A binder at this site must cover aromatic and methionine side chains while accommodating the arginines, lysine and histidines among them. The target is a transposase IS200-like domain-containing protein from Pseudomonadota. All structures and binding effects here were computed by a predictive model, not measured.

Target sequence: MSRYHRAWQPGGTWFFTLNLADRRRSLLTDHVAVLRRVVRQVQQRHPFTVHGWVVLPEHLHCVLELPATDSDFALRWRLIKGHFSRSIPPGEFISLSRRRHGERGIWQRRYWEHRIRNERDYRMHMDYLHFNPVKHGWVTRVRDWPYSTFHRLVAMGVYAEDWGGAMAI

Starting minibinder, 79 residues: MREEIIRRLKEILASDDAGRGVEKAVFEVFYASFIYPSLRQYSDELEELAFGEERLSEEDSEEYKRLLREAIAELEAAQ

In silico complex, binder last:
């Protein structure tokens, strides 16, 4: 009987990192409700499964599973970045007087993508993203960061509530 | 185990693809830092190299290898 390891192959399960252009700002957490709405809107039109997601003030990490029939993550990110940029107050564009597509100037142009290859790879990336707020010093315990899928995964029995970055096995 | 971690890091160091190597190093060193806390500093520096620039410069490529060699040496010195 096949399990979720099949998800490593068809449309892929991918780790992403996206940064704001001005990483001294905290736009992602300041407007996290906007980010959540935009992600849901894009997800409805271009489906994907969220395995893990952590939002830091100036960058985010996530692990997403894409359908085999529509695995265009570049389109999804373009839409998410564009919708987010258009939805936040104009004052947040202080250094963005020149714009063509709405998403420019808020986000770094490049993002990082990595296709998850196996179970160990999946666990390493999931642990990394959930520990990230502790790694960057925003909180001392993983459970204390509110903008994280950690809490849902605790409720599902995937992580212990007191998990501090040790391997989950 | 410490020996397995060292083996994986040495394999990354031997790789010809620095871009792929630095990204692998971020995750391997990060994971090891839960067992060996002295590696935390290397994990942080590697993260900045991997996710801070669009392409690694020649200087960045040498710096990542230096960090990885130091992390390996730290593990080899540990008992």
């Amino acid at each position: 009987m096949s399990r979720y390891h099949r998800a490593w192959q068809p449309g892929g399960t991918w780790f992403f990192t996206l940064n704001l252009a001005d990483r001294r700002r905290s736009l992602l957490t300041d407007h996290v409700a906007v980010l959540r709405r935009v992600v849901r809107q894009v997800q409805q039109r271009h489906p994907f499964t969220v395995h893990g997601w952590v939002v830091l003030p100036e960058h985010l990490h996530c692990v997403l599973e894409l359908p085999a029939t529509d695995s265009d993550f570049a389109l999804r990110w373009r839409l998410i970045k564009g919708h987010f940029s258009r939805s936040i107050p104009p004052g947040e564009f202080i250094s963005l007087s020149r714009r063509r597509h709405g998403e420019r100037g808020i986000w770094q142009r490049r993002y990082w993508e990595h296709r998850i290859r196996n179970e160990r790879d999946y666990r390493m990336h999931m642990d990394y993203l959930h520990f990230n707020p502790v790694k960057h010093g925003w909180v001392t315990r993983v459970r204390d960061w509110p903008y994280s899928t950690f809490h849902r995964l605790v409720a599902m029995g995937v992580y212990a509530e007191d998990w501090g970055g040790a391997m989950a096995i | 185990m410490r020996e397995e971690i060292i083996r994986r890091l040495k394999e990354i160091l031997a790789s010809d693809d620095a871009g792929r190597g630095v990204e692998k190093a971020v995750f391997e060193v990060f994971y090891a830092s839960f067992i060996y806390p002295s590696l935390r500093q290397y994990s942080d520096e590697l993260e900045e190299l991997a996710f801070g620039e669009e392409r690694l410069s020649e200087e960045d490529s040498e710096e990542y290898k230096r960090l990885l060699r130091e992390a390996i040496a730290e593990l080899e010195a540990a008992q």

Initially, the binder's second helix lay against target Met124, Tyr128 and Phe131, while its third helix offered two carboxylates to target Lys135. Every substitution below was made in the binder.

## Variant 1

Glu23→His and Phe27→Leu, both in helix 2, ranked far better than the start. Glu23 had only grazed the target, whereas histidine hydrogen-bonded to target Trp112 and His125 and rested against His114. Leucine kept target His125 and Tyr128 and exchanged Phe15 for Met124. Either the hydrogen bonds or the smaller hydrophobe may have helped, and both substitutions entered the running best.

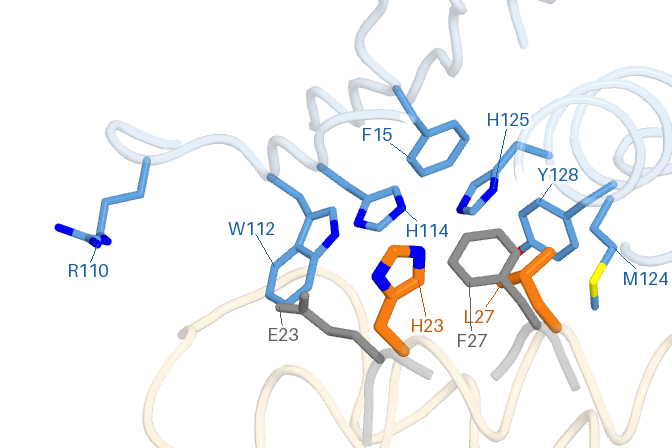
Phe27→Leu and Glu23→His near target Trp112, His125 and Tyr128, with old side chains gray, new ones orange and target residues blue. Throughout, dashed lines are the polar contacts of just the one model drawn; some don't hold up in repeat predictions, and the text doesn't count them.

## Variant 2

With Phe34→Leu and Gly52→Leu, predicted affinity fell sharply. Leu34, in helix 2, retained target Phe131 but lost Gly165. Leu52, in the loop after helix 3, found no lasting partner, so it may have cost glycine's flexibility for nothing in return.

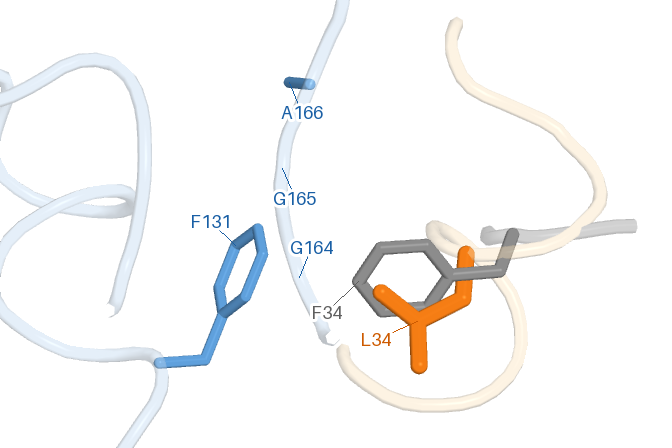
Phe34→Leu beside target Phe131 and Gly165.

## Variant 3

Ile5→His, Phe34→Leu and Glu53→Asp together ranked worse than the running best. Position 5, in helix 1, had no stable target contact either way. Leu34 again lost target Gly165, and the shorter acid at loop position 53 gave up a salt bridge to target Arg110. Either loss could have contributed.

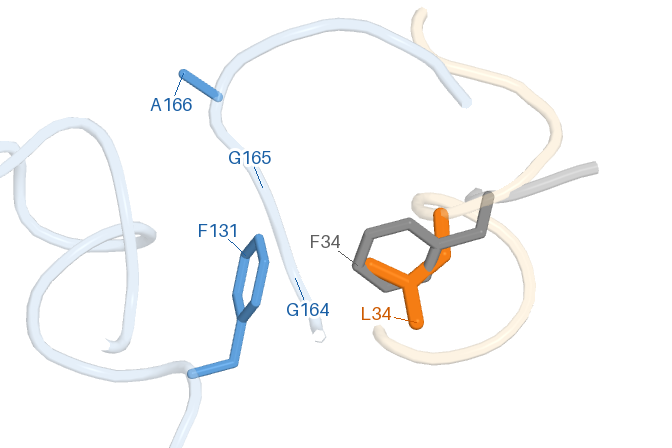
Phe34→Leu with target Phe131, Gly165 and Ala166.

## Variant 4

The pair Asp44→Asn and Gly52→Leu was far inferior by the score. In helix 3, the neutral amide reduced a salt bridge with target Lys135 to a hydrogen bond, presumably weakening the attraction. Leu52 merely brushed target Arg110.

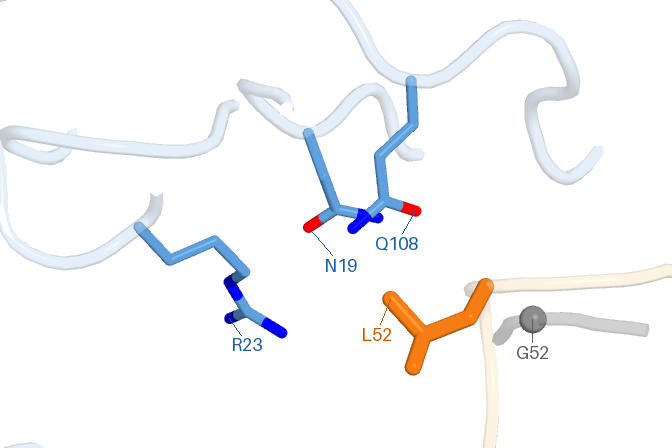
Gly52→Leu near target Asn19, Arg23 and Gln108.

## Variant 5

Combining Ile5→His with Gly52→Leu had a strongly negative predicted effect. Neither new side chain engaged the target steadily, yet binder His23 lost target His114, and binder Phe51 lost target Phe15 and Trp112. Three large drops now shared Leu52, suggesting that it disturbed the loop in these settings.

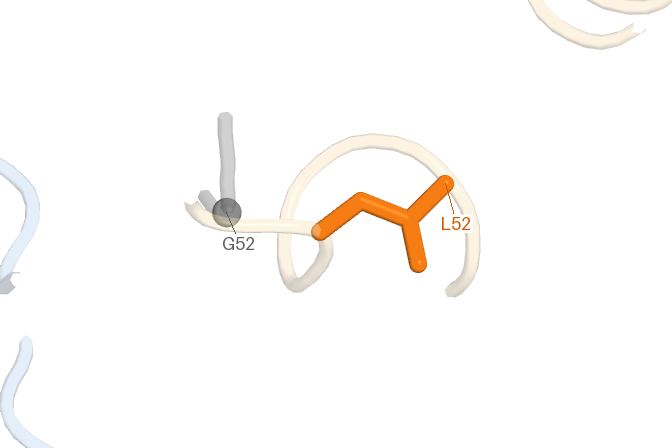
Gly52→Leu, with no target residue close enough to draw.

## Variant 6

Arg40→Met, Gly52→Leu and Glu53→Asp raised predicted affinity greatly and became part of the running best. Where Arg40 in helix 3 had lacked a steady partner, methionine settled against target Phe131 and Lys135, plausibly adding nonpolar contact while removing a positive charge near the lysine. Asp53 traded the salt bridge for hydrogen bonds to the backbone of target Arg109 and Arg110, and Leu52 skimmed target Gln108.

The binder also shifted, bringing its Phe34 onto target Trp163 and its Phe51 onto target Arg23. Both loop substitutions had appeared in poorer variants, so either their effects depended on context or Met40 outweighed them.

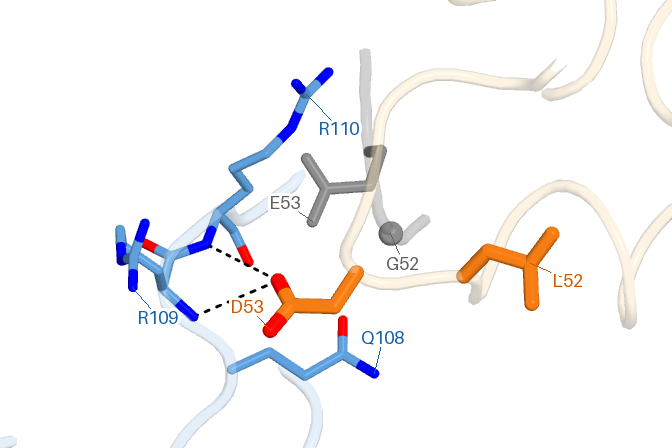
Glu53→Asp and Gly52→Leu by target Gln108, Arg109 and Arg110, with the old binder laid onto the new pose.

## Variant 7

Arg8→Ala with Leu52→Met ranked worse than the new running best. Alanine in helix 1 removed a like charge near target Arg120, but also the packing against it, which may have mattered more. Met52 remained marginal to the interface, while binder Asp53 lost its hydrogen bond to the backbone of target Arg110.

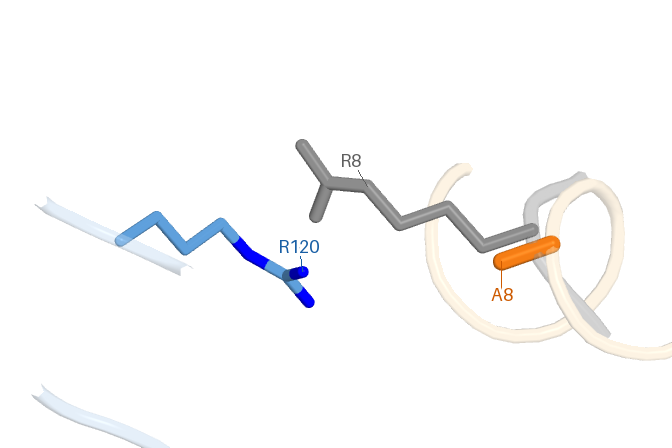
Arg8→Ala opposite target Arg120.

## Variant 8

Leu27→Phe and Phe30→Asp were expected to hurt binding severely. The binder could not be placed reliably, leaving its new contacts unknown. Phe30, in helix 2, had covered target Asp127, Tyr128, Phe131 and Lys135, and a carboxylate would probably be costly to bury between aromatic rings and another acid.

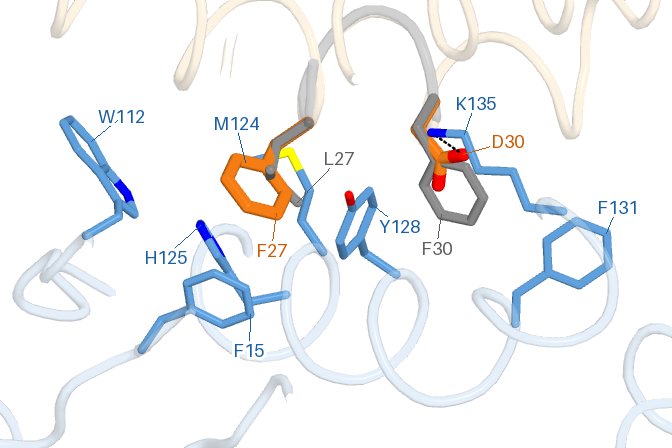
Leu27→Phe and Phe30→Asp with target Met124, Tyr128 and Phe131.

## Variant 9

Predicted affinity dropped steeply with His23→Tyr, Phe51→Glu and Asp53→Glu. Tyr23 preserved the contact with target Trp112. Phe51, in helix 3, had nestled among target Thr17, Arg23, His59 and His61, but glutamate scarcely reached that arginine. Glu53 lay against target Gln108 and Arg110 without aspartate's backbone hydrogen bonds. Lost packing and lost hydrogen bonds were both plausible causes.

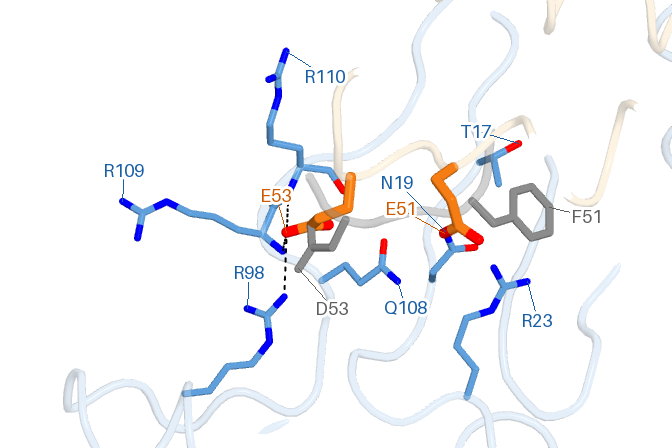
Phe51→Glu and Asp53→Glu near target Thr17, Arg23, Gln108 and Arg110.

## Variant 10

The variant carrying Arg8→Leu, Asp44→Val and Arg55→Ala ranked far worse. Valine touched target Lys135 but could not pair with its charge, a likely cost. Leu8 let go of target Arg120, and loop position 55 lost only a glancing contact with target Arg110.

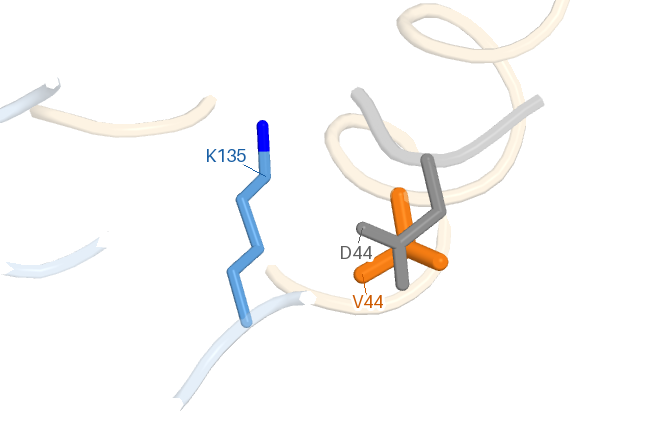
Asp44→Val beside target Lys135.

## Variant 11

His23→Arg, Tyr31→Phe and Asp44→Arg proved much inferior by the score. In a shifted pose, binder Arg23 still met target Trp112, and Phe31 in helix 2 still met target Met124 and Asp127. Arg44 leaned on target Lys135 with no salt bridge. Adding two positive charges probably suited this basic surface poorly.

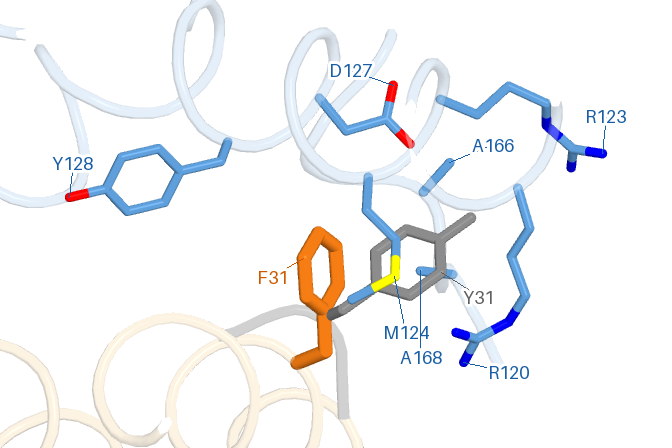
Tyr31→Phe near target Met124 and Asp127.

## Variant 12

For Leu27→Phe with Arg55→Lys, the predicted effect was large and negative. Lys55, like arginine, hardly touched target Arg110. Phe27 kept all of leucine's partners and added target Phe15, so the contacts did not explain the drop. Because the change at 55 was conservative, a preference for leucine at 27 seemed likely, consistent with variants 1 and 8.

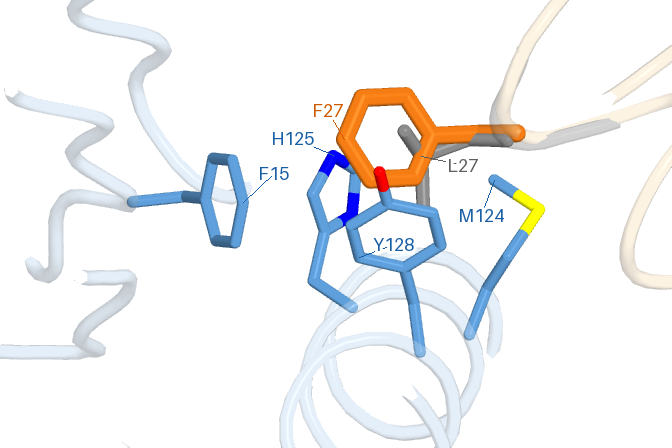
Leu27→Phe among target Phe15, Met124, His125 and Tyr128.

## Variant 13

Leu27→Lys, Glu47→Asp and Arg55→Met ranked far below the running best. No trustworthy pose emerged, so only the old contacts offered clues. Lysine brought charge to a position packed against target Met124, His125 and Tyr128. Shortening Glu47 in helix 3 may have broken its hydrogen bonds to target Tyr128 and His136 and its salt bridge to Lys135.

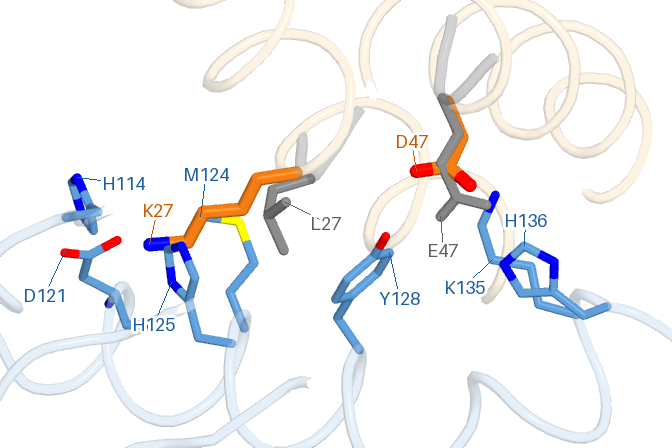
Leu27→Lys and Glu47→Asp near target Met124, Tyr128 and Lys135, with the variant laid onto the earlier design's pose.

## Variant 14

His23→Tyr, Phe34→Ile and Phe51→Arg lowered predicted affinity greatly. Tyr23 stayed on target Trp112, while Ile34 left target Trp163 for Ala166 and Met167. Arg51 formed a salt bridge with target Glu58, but sat near the like charge of target Arg23 and abandoned Thr17, His59 and His61. The new ion pair apparently could not offset the combined losses.

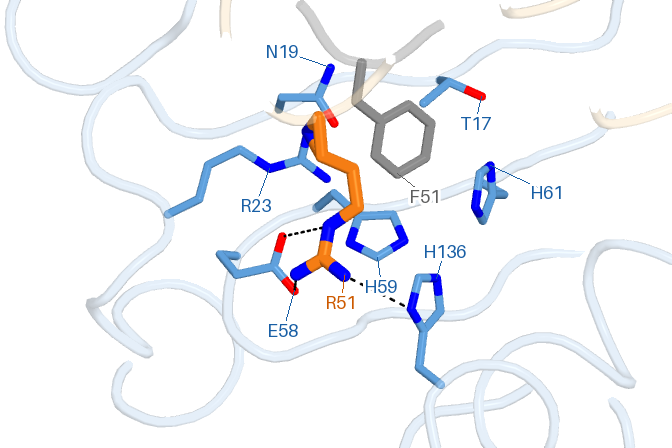
Phe51→Arg with target Arg23, Glu58 and His136.

## Variant 15

Arg20→Ala plus Met40→Asp was far inferior by the score. Alanine in helix 2 surrendered most of arginine's contact with target Trp112, and Asp40 no longer held target Phe131 or Lys135. Binder Phe34 also lost target Trp163. This fitted a packing role for Met40 without separating it from that of Arg20.

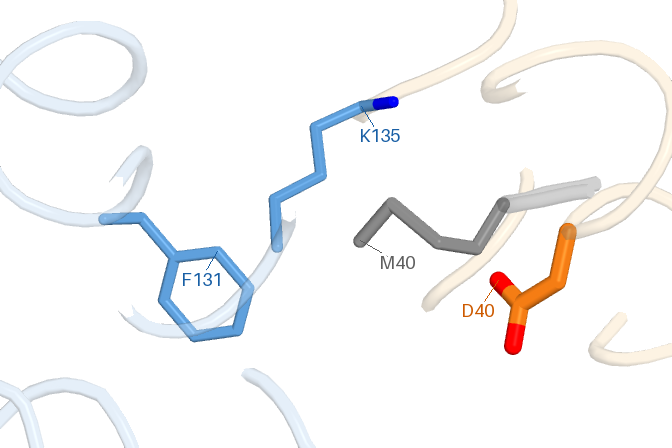
Met40→Asp beside target Phe131 and Lys135.

## Variant 16

Together, Tyr31→Ile, Phe51→Tyr and Arg55→Trp ranked much worse. Ile31 kept target Met124 but lost Asp127, and Trp55 only grazed target Arg110. Tyr51 hydrogen-bonded to target Tyr128 and gained Phe15 and Trp112, while leaving Arg23 and His59. With gains as well as losses, the contacts gave no clear explanation.

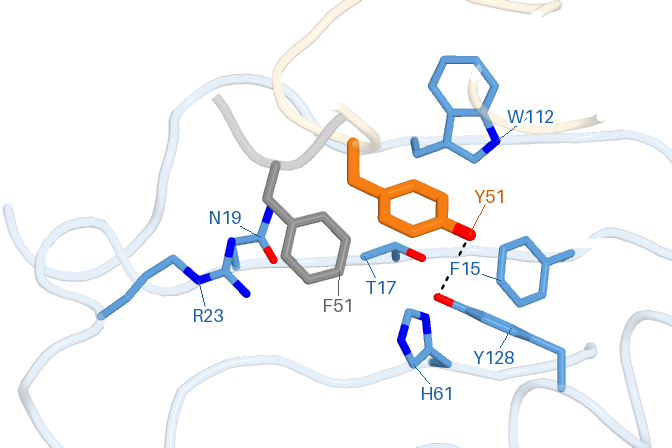
Phe51→Tyr among target Phe15, Thr17, Trp112 and Tyr128.

## What the target wants

Variant 6 was the best overall and ranked far above the start, carrying Glu23→His, Phe27→Leu, Arg40→Met, Gly52→Leu and Glu53→Asp.

Final sequence: MREEIIRRLKEILASDDAGRGVHKAVLEVFYASFIYPSLMQYSDELEELAFLDERLSEEDSEEYKRLLREAIAELEAAQ

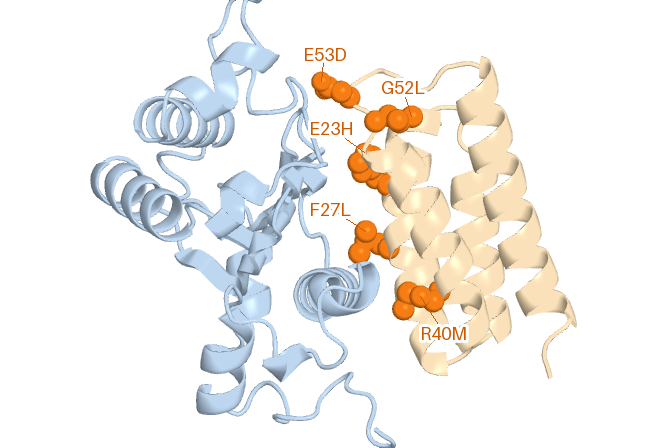
The final complex, with the target pale blue, the binder pale orange and side chains that differ from the start as orange spheres.

No substitution was tested alone, so preferences at single positions remain inferences. The predictions favored a largely nonpolar binder face of Leu27, Phe30, Tyr31, Phe34 and Met40 over target Met124, Tyr128, Phe131 and Trp163. They also favored binder His23 and Arg20 against target Trp112, and phenylalanine at 51 against target Thr17, Arg23, His59 and His61.

Around that packing, they favored acids of particular lengths: binder Asp44 and Glu47 at target Lys135, and, in the final pose, binder Asp53 at the backbone of target Arg109 and Arg110. They disfavored variants that put charge at binder positions 27, 30, 40 or 51, restored phenylalanine at 27, removed the acid at 44, or replaced the arginines at 8 and 20. Leucine at 52 accompanied a predicted gain only alongside Met40 and Asp53, so the three are best carried together.